# Side-chain changes in a minibinder against a Bacillota heme-degrading domain

The target, a heme-degrading domain-containing protein from Bacillota, presents a site where aromatic and aliphatic side chains lie among charged groups and loop backbone. A binder must cover the nonpolar surface without leaving the neighboring polar groups short of partners. The structures and binding effects described here were all inferred by computation, and none was observed experimentally.

Target sequence: MENYYNYFVNKGNHPNKLDILKEEHKYIFEYFNLQTAALIMDKIIDEAKYYNRPFAARIVYNNKIIRQCFVNSYNEESIKWLGRKERVCLETKHSSYFIFLDNIDTHNYNQMIFDEEYGLCGGSFPIFIKGVPAGAITVTGLRPHEDHQVIVKALEKLF

Starting 63-residue minibinder: MKEYIMRAIVQYFGGLEPDENSQQEFFEYAKENGIVDESDKEEVKELFKEIDWKDDEFLKKFF

In silico complex, binder last:
Amino acid sequence: MENYYNYFVNKGNHPNKLDILKEEHKYIFEYFNLQTAALIMDKIIDEAKYYNRPFAARIVYNNKIIRQCFVNSYNEESIKWLGRKERVCLETKHSSYFIFLDNIDTHNYNQMIFDEEYGLCGGSFPIFIKGVPAGAITVTGLRPHEDHQVIVKALEKLF
Amino acid sequence: MKEYIMRAIVQYFGGLEPDENSQQEFFEYAKENGIVDESDKEEVKELFKEIDWKDDEFLKKFF
Repeated sequence: MENYYNYFVNKGNHPNKLDILKEEHKYIFEYFNLQTAALIMDKIIDEAKYYNRPFAARIVYNNKIIRQCFVNSYNEESIKWLGRKERVCLETKHSSYFIFLDNIDTHNYNQMIFDEEYGLCGGSFPIFIKGVPAGAITVTGLRPHEDHQVIVKALEKLF
Repeated sequence: MKEYIMRAIVQYFGGLEPDENSQQEFFEYAKENGIVDESDKEEVKELFKEIDWKDDEFLKKFF
């Protein structure tokens, strides 16, 4: 099993949200510049290659898209989904997968499910620099748990 | 309405097929949020049947 979260999802379950929260606390940057973003994007592309599917990713820093890629196809739907997941991450300052999992227990974010401008599913991860929120890393094209883990595996190679 | 509610269903359950109690719980939450009313109950039940929870290409439309 290549993906830790596939173990749970393939059994019809969700992973524990506290494991996601640990990832968010582990991957806090001391320094972040355009080279950092370029390295993250390269690693995201490397991780995504194993799925052989259309894929898109973008990195937002201080409300500006500083990196964006499209693999195998370009379409408006991918851009919409990048924005939907990113909005969850930027507004909550958590990964969109954590917020999805938290909502299963708490129902505090059901308003996002009913709002087409949000995507309450895995695939966006916050950028914190010295503990201060600064942006988001977002991907789409895979299943939500796969999108989430592509980002986490890319970050793992940099930390 | 149909596509909107189906998206909400798929996202609420994270692409994992719910049991009947969980489906009823979703319906109650959708009512509480003003998205549907009691007259929509049978339509929502039919939407749950239309979701192919085992087909990744179907589910990807909603993520």

At each step, a script made one change to the reference, meaning the best design so far. Changed positions always belong to the binder.

## 1. Q11F

Q11, in helix 1, only grazed target W81, G119 and L120. With phenylalanine in its place, the design scored below the reference and was set aside. No reliable pose was obtained, so contacts could not explain the result.

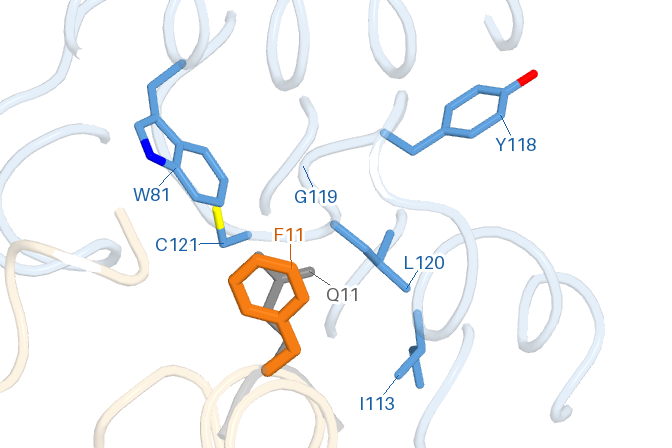
Q11F near target W81, G119 and L120, with the old side chain gray, the new one orange and target residues blue. Dashes in these pictures mark polar contacts in a single prediction; a bond that most other predictions lack is treated as absent in the text.

## 2. F63M

The C-terminal F63, which rested against target C121 and P144, became methionine. Predicted binding was essentially unchanged, and the reference was retained. M63 met the same two residues, suggesting that a flexible nonpolar chain could stand in for the ring.

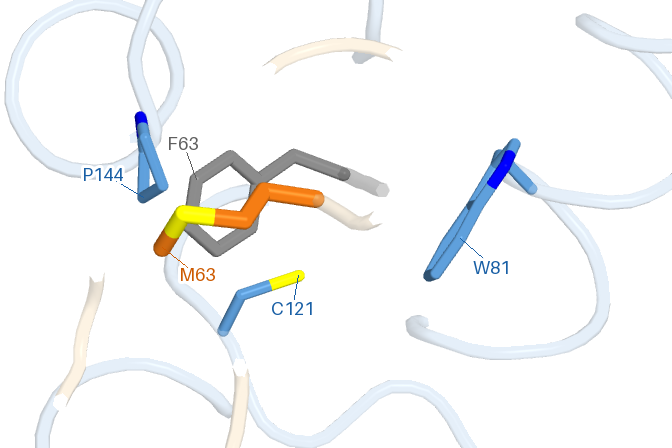
F63M with target W81, C121 and P144.

## 3. G15R

Arginine replaced G15, a loop residue with no persistent target contact. The change was computed to be unfavorable and was dropped. The variant could not be placed on the target with confidence. The loop may need glycine's conformational freedom, but no contacts were available to support this.

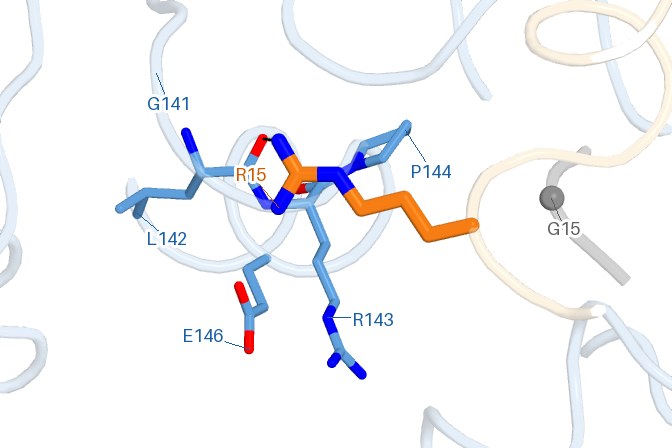
G15R beside target L142, R143 and P144.

## 4. Y29A

Y29 in helix 2, which lay against target N110, was shortened to alanine. Predicted binding was greatly improved, and this design became the reference.

A29 now touched target F114. In helix 1, the backbones of binder Q11 and Y12 gained hydrogen bonds to target N103, and Q11 settled against target G119. Binder D56 lost its packing against target R143 but kept the salt bridge. Removing the bulky ring probably let the helices seat better around target F114.

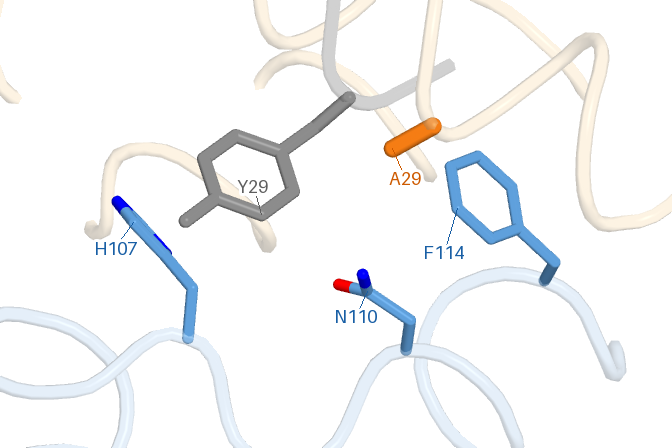
Y29A with target H107, N110 and F114.

## 5. N33Y

N33, a helix 2 neighbor of target F114, was changed to tyrosine. The substitution was predicted to be neutral and was not kept.

Y33 spanned target N110, Q111 and F114, and the binder shifted. Binder Q11 met target W81, while the backbones of binder F13 and G15 hydrogen-bonded to target H14 and R143, respectively. The bonds to target N103 and the contact with target G119 disappeared, so gains and losses may have cancelled.

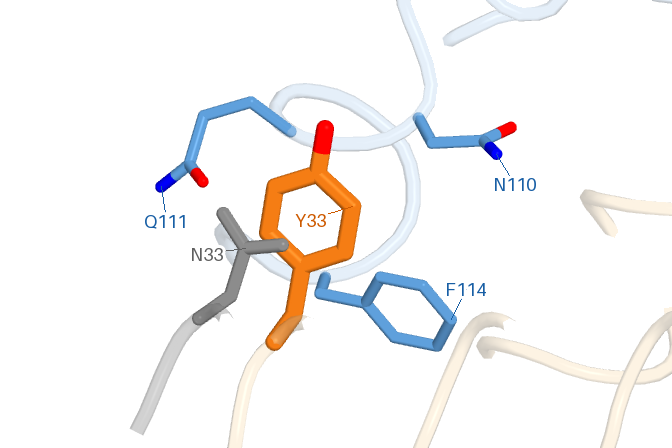
N33Y with target N110, Q111 and F114.

## 6. A8L

Leucine was introduced at A8, where helix 1 sat against target F114. The variant was predicted to bind more weakly, so alanine stayed.

L8 still touched target F114, but the pose moved, with the same gains at target W81, H14 and R143 as in step 5. Binder Y4 lost both its packing and its hydrogen bond with target F114, and binder R7 ceased to lie against target E116. The larger side chain probably pushed this part of helix 1 away from the surface.

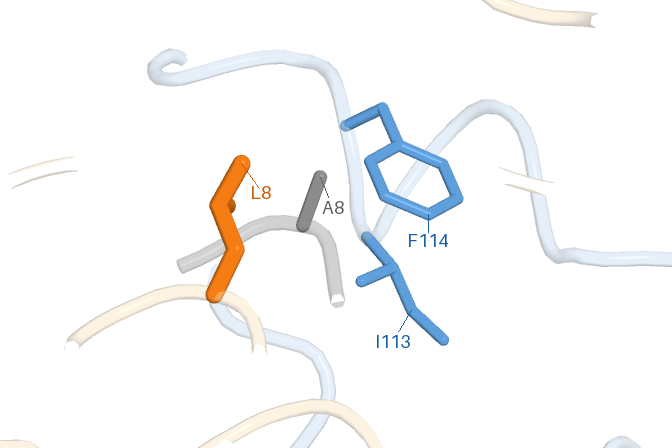
A8L beside target I113 and F114.

## 7. D56H

D56 in helix 4 touched target Y5 and formed a salt bridge with target R143. Changing it to histidine reduced predicted binding, and the reference stood.

H56 lay against target R53, L142 and R143. The backbone of binder F63 gained hydrogen bonds to target K85 and T140, while helix 1 lost its links to target N103 and G119. Those links had also vanished in the neutral step 5, so they were an insufficient explanation. A bulkier ring may have been poorly suited to a place near two arginines.

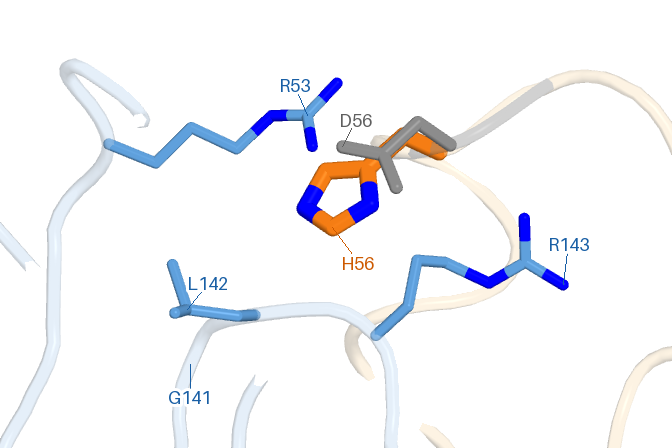
D56H with target R53, L142 and R143, the old binder superimposed on the new pose.

## 8. F62Y

Tyrosine added a hydroxyl to F62, a helix 4 residue in marginal contact with target W81. The design scored about level with the reference and was not adopted. Y62 likewise only brushed that tryptophan, so the hydroxyl apparently found no useful partner.

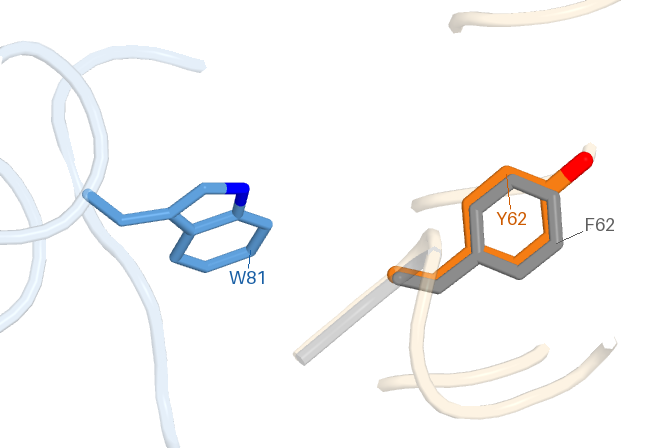
F62Y near target W81.

## 9. K61R

K61, also in helix 4 and scarcely reaching target W81, became arginine. Predicted binding was about the same, and lysine was retained. The contact remained slight, as might be expected for a charge-preserving exchange at the edge of the interface.

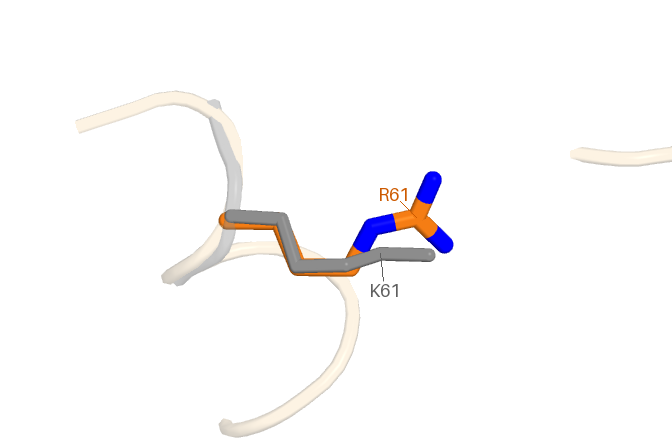
K61R, with no target residue close enough to be drawn.

## 10. L16E

In the reference, loop residue L16 leaned on target V9. Its replacement by glutamate was predicted to be neutral and was not carried forward. E16 lay against target K11 instead, without a salt bridge. The nonpolar contact made by leucine therefore seemed to be worth little.

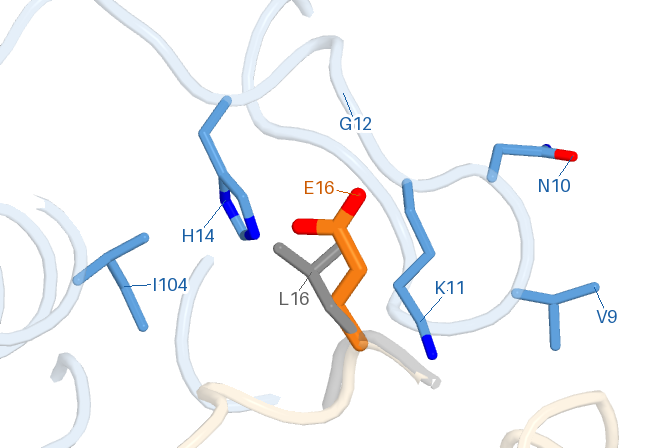
L16E with target V9, K11 and H14.

## 11. F63Q

Glutamine replaced F63, which now contacted target F100, C121 and P144. The variant scored roughly even with the reference, which stayed in place.

Q63 kept the contact with target P144 and hydrogen-bonded to target R143 through its side chain and to target K85 through its backbone. The binder shifted, gaining contacts with target W81, H14 and N13 while losing those with target N103 and H107. New polar interactions may have offset the lost nonpolar packing.

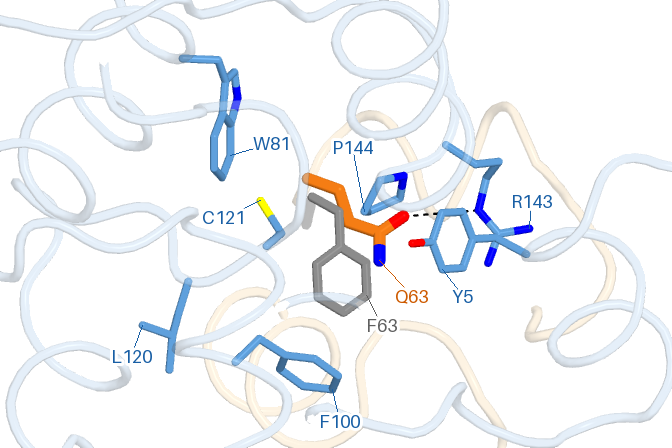
F63Q with target F100, C121, R143 and P144.

## 12. E57T

E57 in helix 4, the salt-bridge partner of target R53, was changed to threonine. This left predicted binding essentially unchanged, and glutamate was kept. T57 made no lasting target contact. The ion pair probably contributed little, as is common where water competes for surface charges.

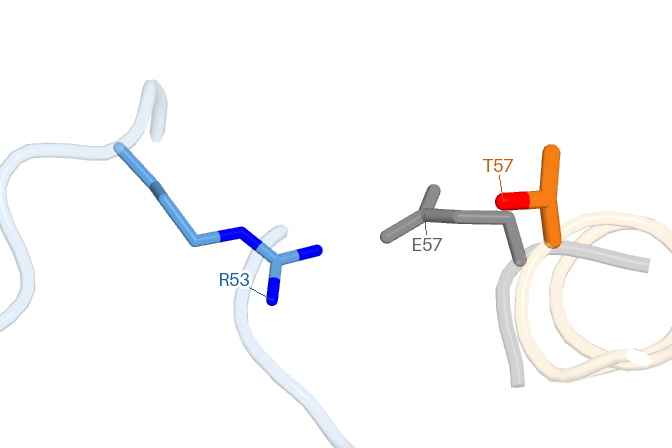
E57T near target R53.

## 13. K60V

K60 in helix 4 lay along target L142 and hydrogen-bonded to its backbone. Valine here was predicted to be neutral and was not adopted. V60 touched target R143, binder D56 reached target Y7, and binder E57 lost its salt bridge to target R53. These polar contacts of helix 4 appeared to be replaceable.

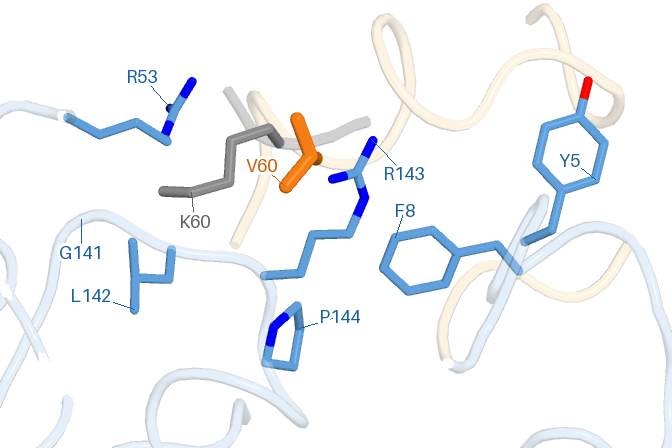
K60V with target R53, L142 and R143.

## 14. Y12I

Y12 in helix 1 rested on target H107 and I113, with its backbone hydrogen-bonded to target N103. The change to isoleucine was computed to be strongly unfavorable and was rejected.

Of these partners, I12 retained only I113. The pose shifted, binder Q11 also lost its bond to target N103, and binder F63 parted from target F100. The long, flat ring probably helped to position the whole binder in a way that a shorter, branched side chain could not.

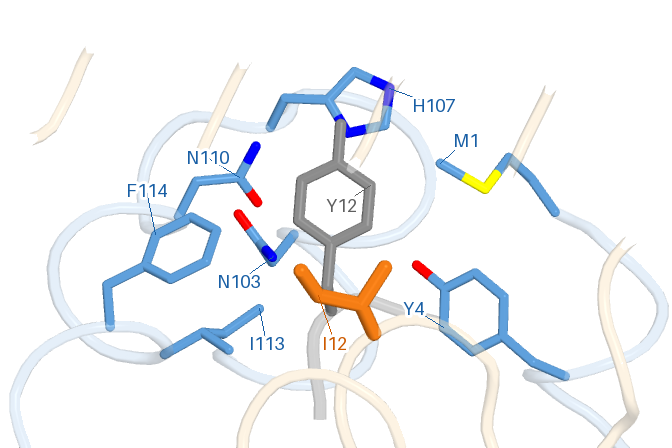
Y12I with target N103, H107 and I113.

## 15. L16R

Arginine was placed at L16, the loop neighbor of target V9. The design scored neither clearly above nor below the reference, so leucine remained. R16 merely skimmed target G12. Together with step 10, this suggested that the position tolerated either charge.

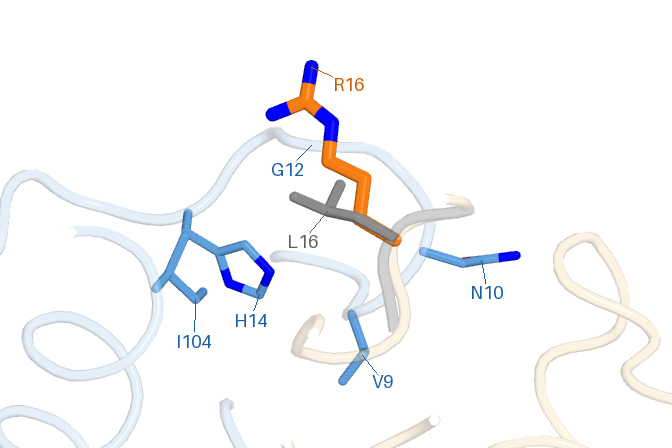
L16R near target V9, G12 and H14.

## 16. L16Y

The same leucine, still against target V9, was changed to tyrosine. Predicted binding was about unchanged, and the reference was kept. Y16 contacted target K11 and I104 and hydrogen-bonded to target H14, while binder D56 gained a contact with target F8. The added loop contacts may have only repaid the cost of ordering and desolvating the side chain.

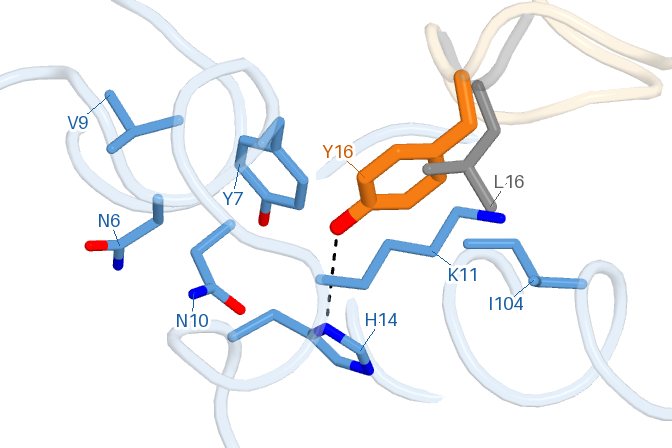
L16Y with target K11, H14 and I104.

## 17. D56G

Glycine replaced D56, removing the side chain that touched target Y5 and paired with target R143. The change was predicted to be neutral and was not retained. G56 had only a faint contact with target Y5. The salt bridge thus seemed dispensable, and the penalty in step 7 more likely arose from adding histidine than from losing the charge.

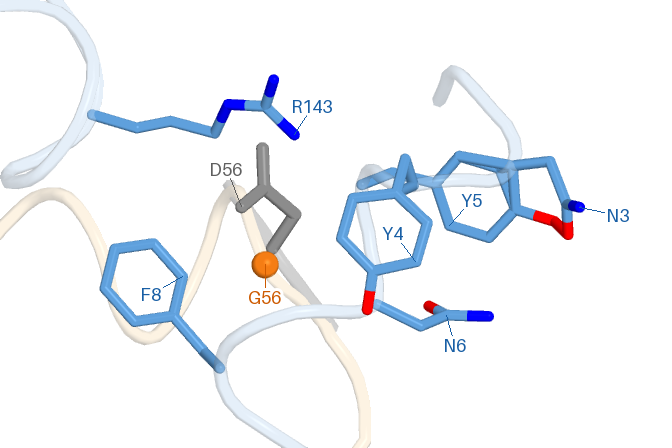
D56G with target Y5, F8 and R143.

## 18. F63L

F63, in contact with target F100, C121 and P144, became leucine. The variant was predicted to bind about as tightly as the reference, and phenylalanine stayed. L63 kept target C121 and P144 and exchanged target F100 for target F8. As with methionine and glutamine, the chain end appeared able to adapt without an aromatic ring.

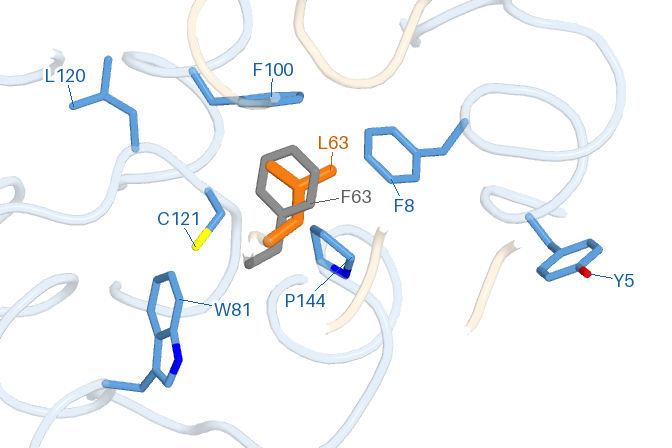
F63L with target F8, F100, C121 and P144.

## 19. Y4F

Binder Y4, in helix 1, lay against target F114 and E116 and hydrogen-bonded to the F114 backbone. Removing its hydroxyl by a change to phenylalanine was predicted to be beneficial, and the variant became the reference.

F4 covered target F114, D115 and E116. The hydroxyl's hydrogen bond was gone, as was one from binder R7 to the backbone of target Y118. The plain ring may have fitted this stretch more closely, or the hydroxyl may have cost more to desolvate than its bond returned.

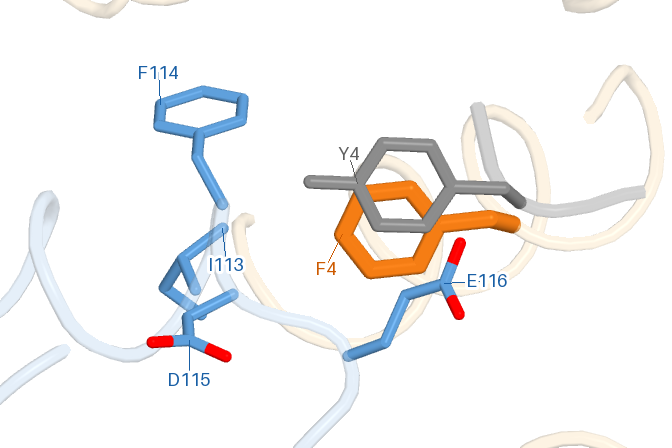
Y4F with target F114, D115 and E116.

## The final design

The best design carried Y29A and Y4F. It scored far above the starting design, and its interface was predicted with confidence.

Final sequence: MKEFIMRAIVQYFGGLEPDENSQQEFFEAAKENGIVDESDKEEVKELFKEIDWKDDEFLKKFF

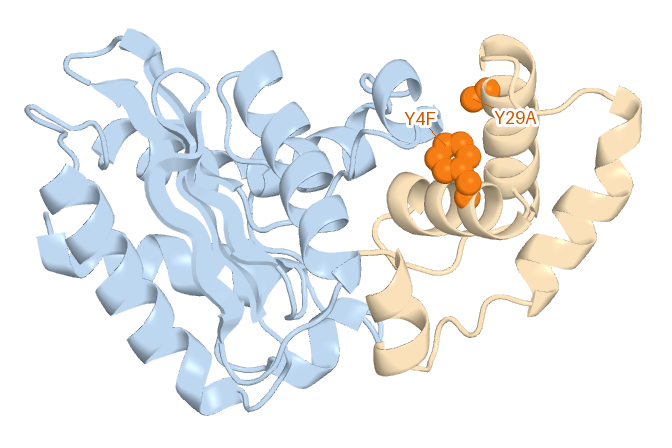
The final complex, with the target pale blue, the binder pale orange and the side chains changed by Y4F and Y29A as orange spheres.

## What the target wants from a binder

The predictions favored a close, largely nonpolar enclosure of target F114, formed by binder F4, A8, F26, A29, A30, N33 and I35. Alanine was preferred to leucine at position 8 and strongly preferred to tyrosine at 29, whereas position 33 accepted a ring. Position 4 favored phenylalanine over tyrosine. Next to this cluster, binder Y12 against target H107 and I113 appeared to be a key aromatic anchor. Binder F26, A30 and I35 were never varied, so their roles rested on modelled contacts alone.

The other contacts tested were more forgiving. Binder positions 16 and 63 accepted both polar and nonpolar side chains, and the salt bridges from binder D56 and E57 could each be removed with little predicted effect. Extra contacts at position 16 brought no predicted gain.

The predictions argued against bulk at binder positions 8 and 29, and against phenylalanine at 11, isoleucine at 12, arginine at 15 and histidine at 56. Both predicted gains came from removing atoms near target F114, which suggested that fit around that ring mattered more than additional polar bonds.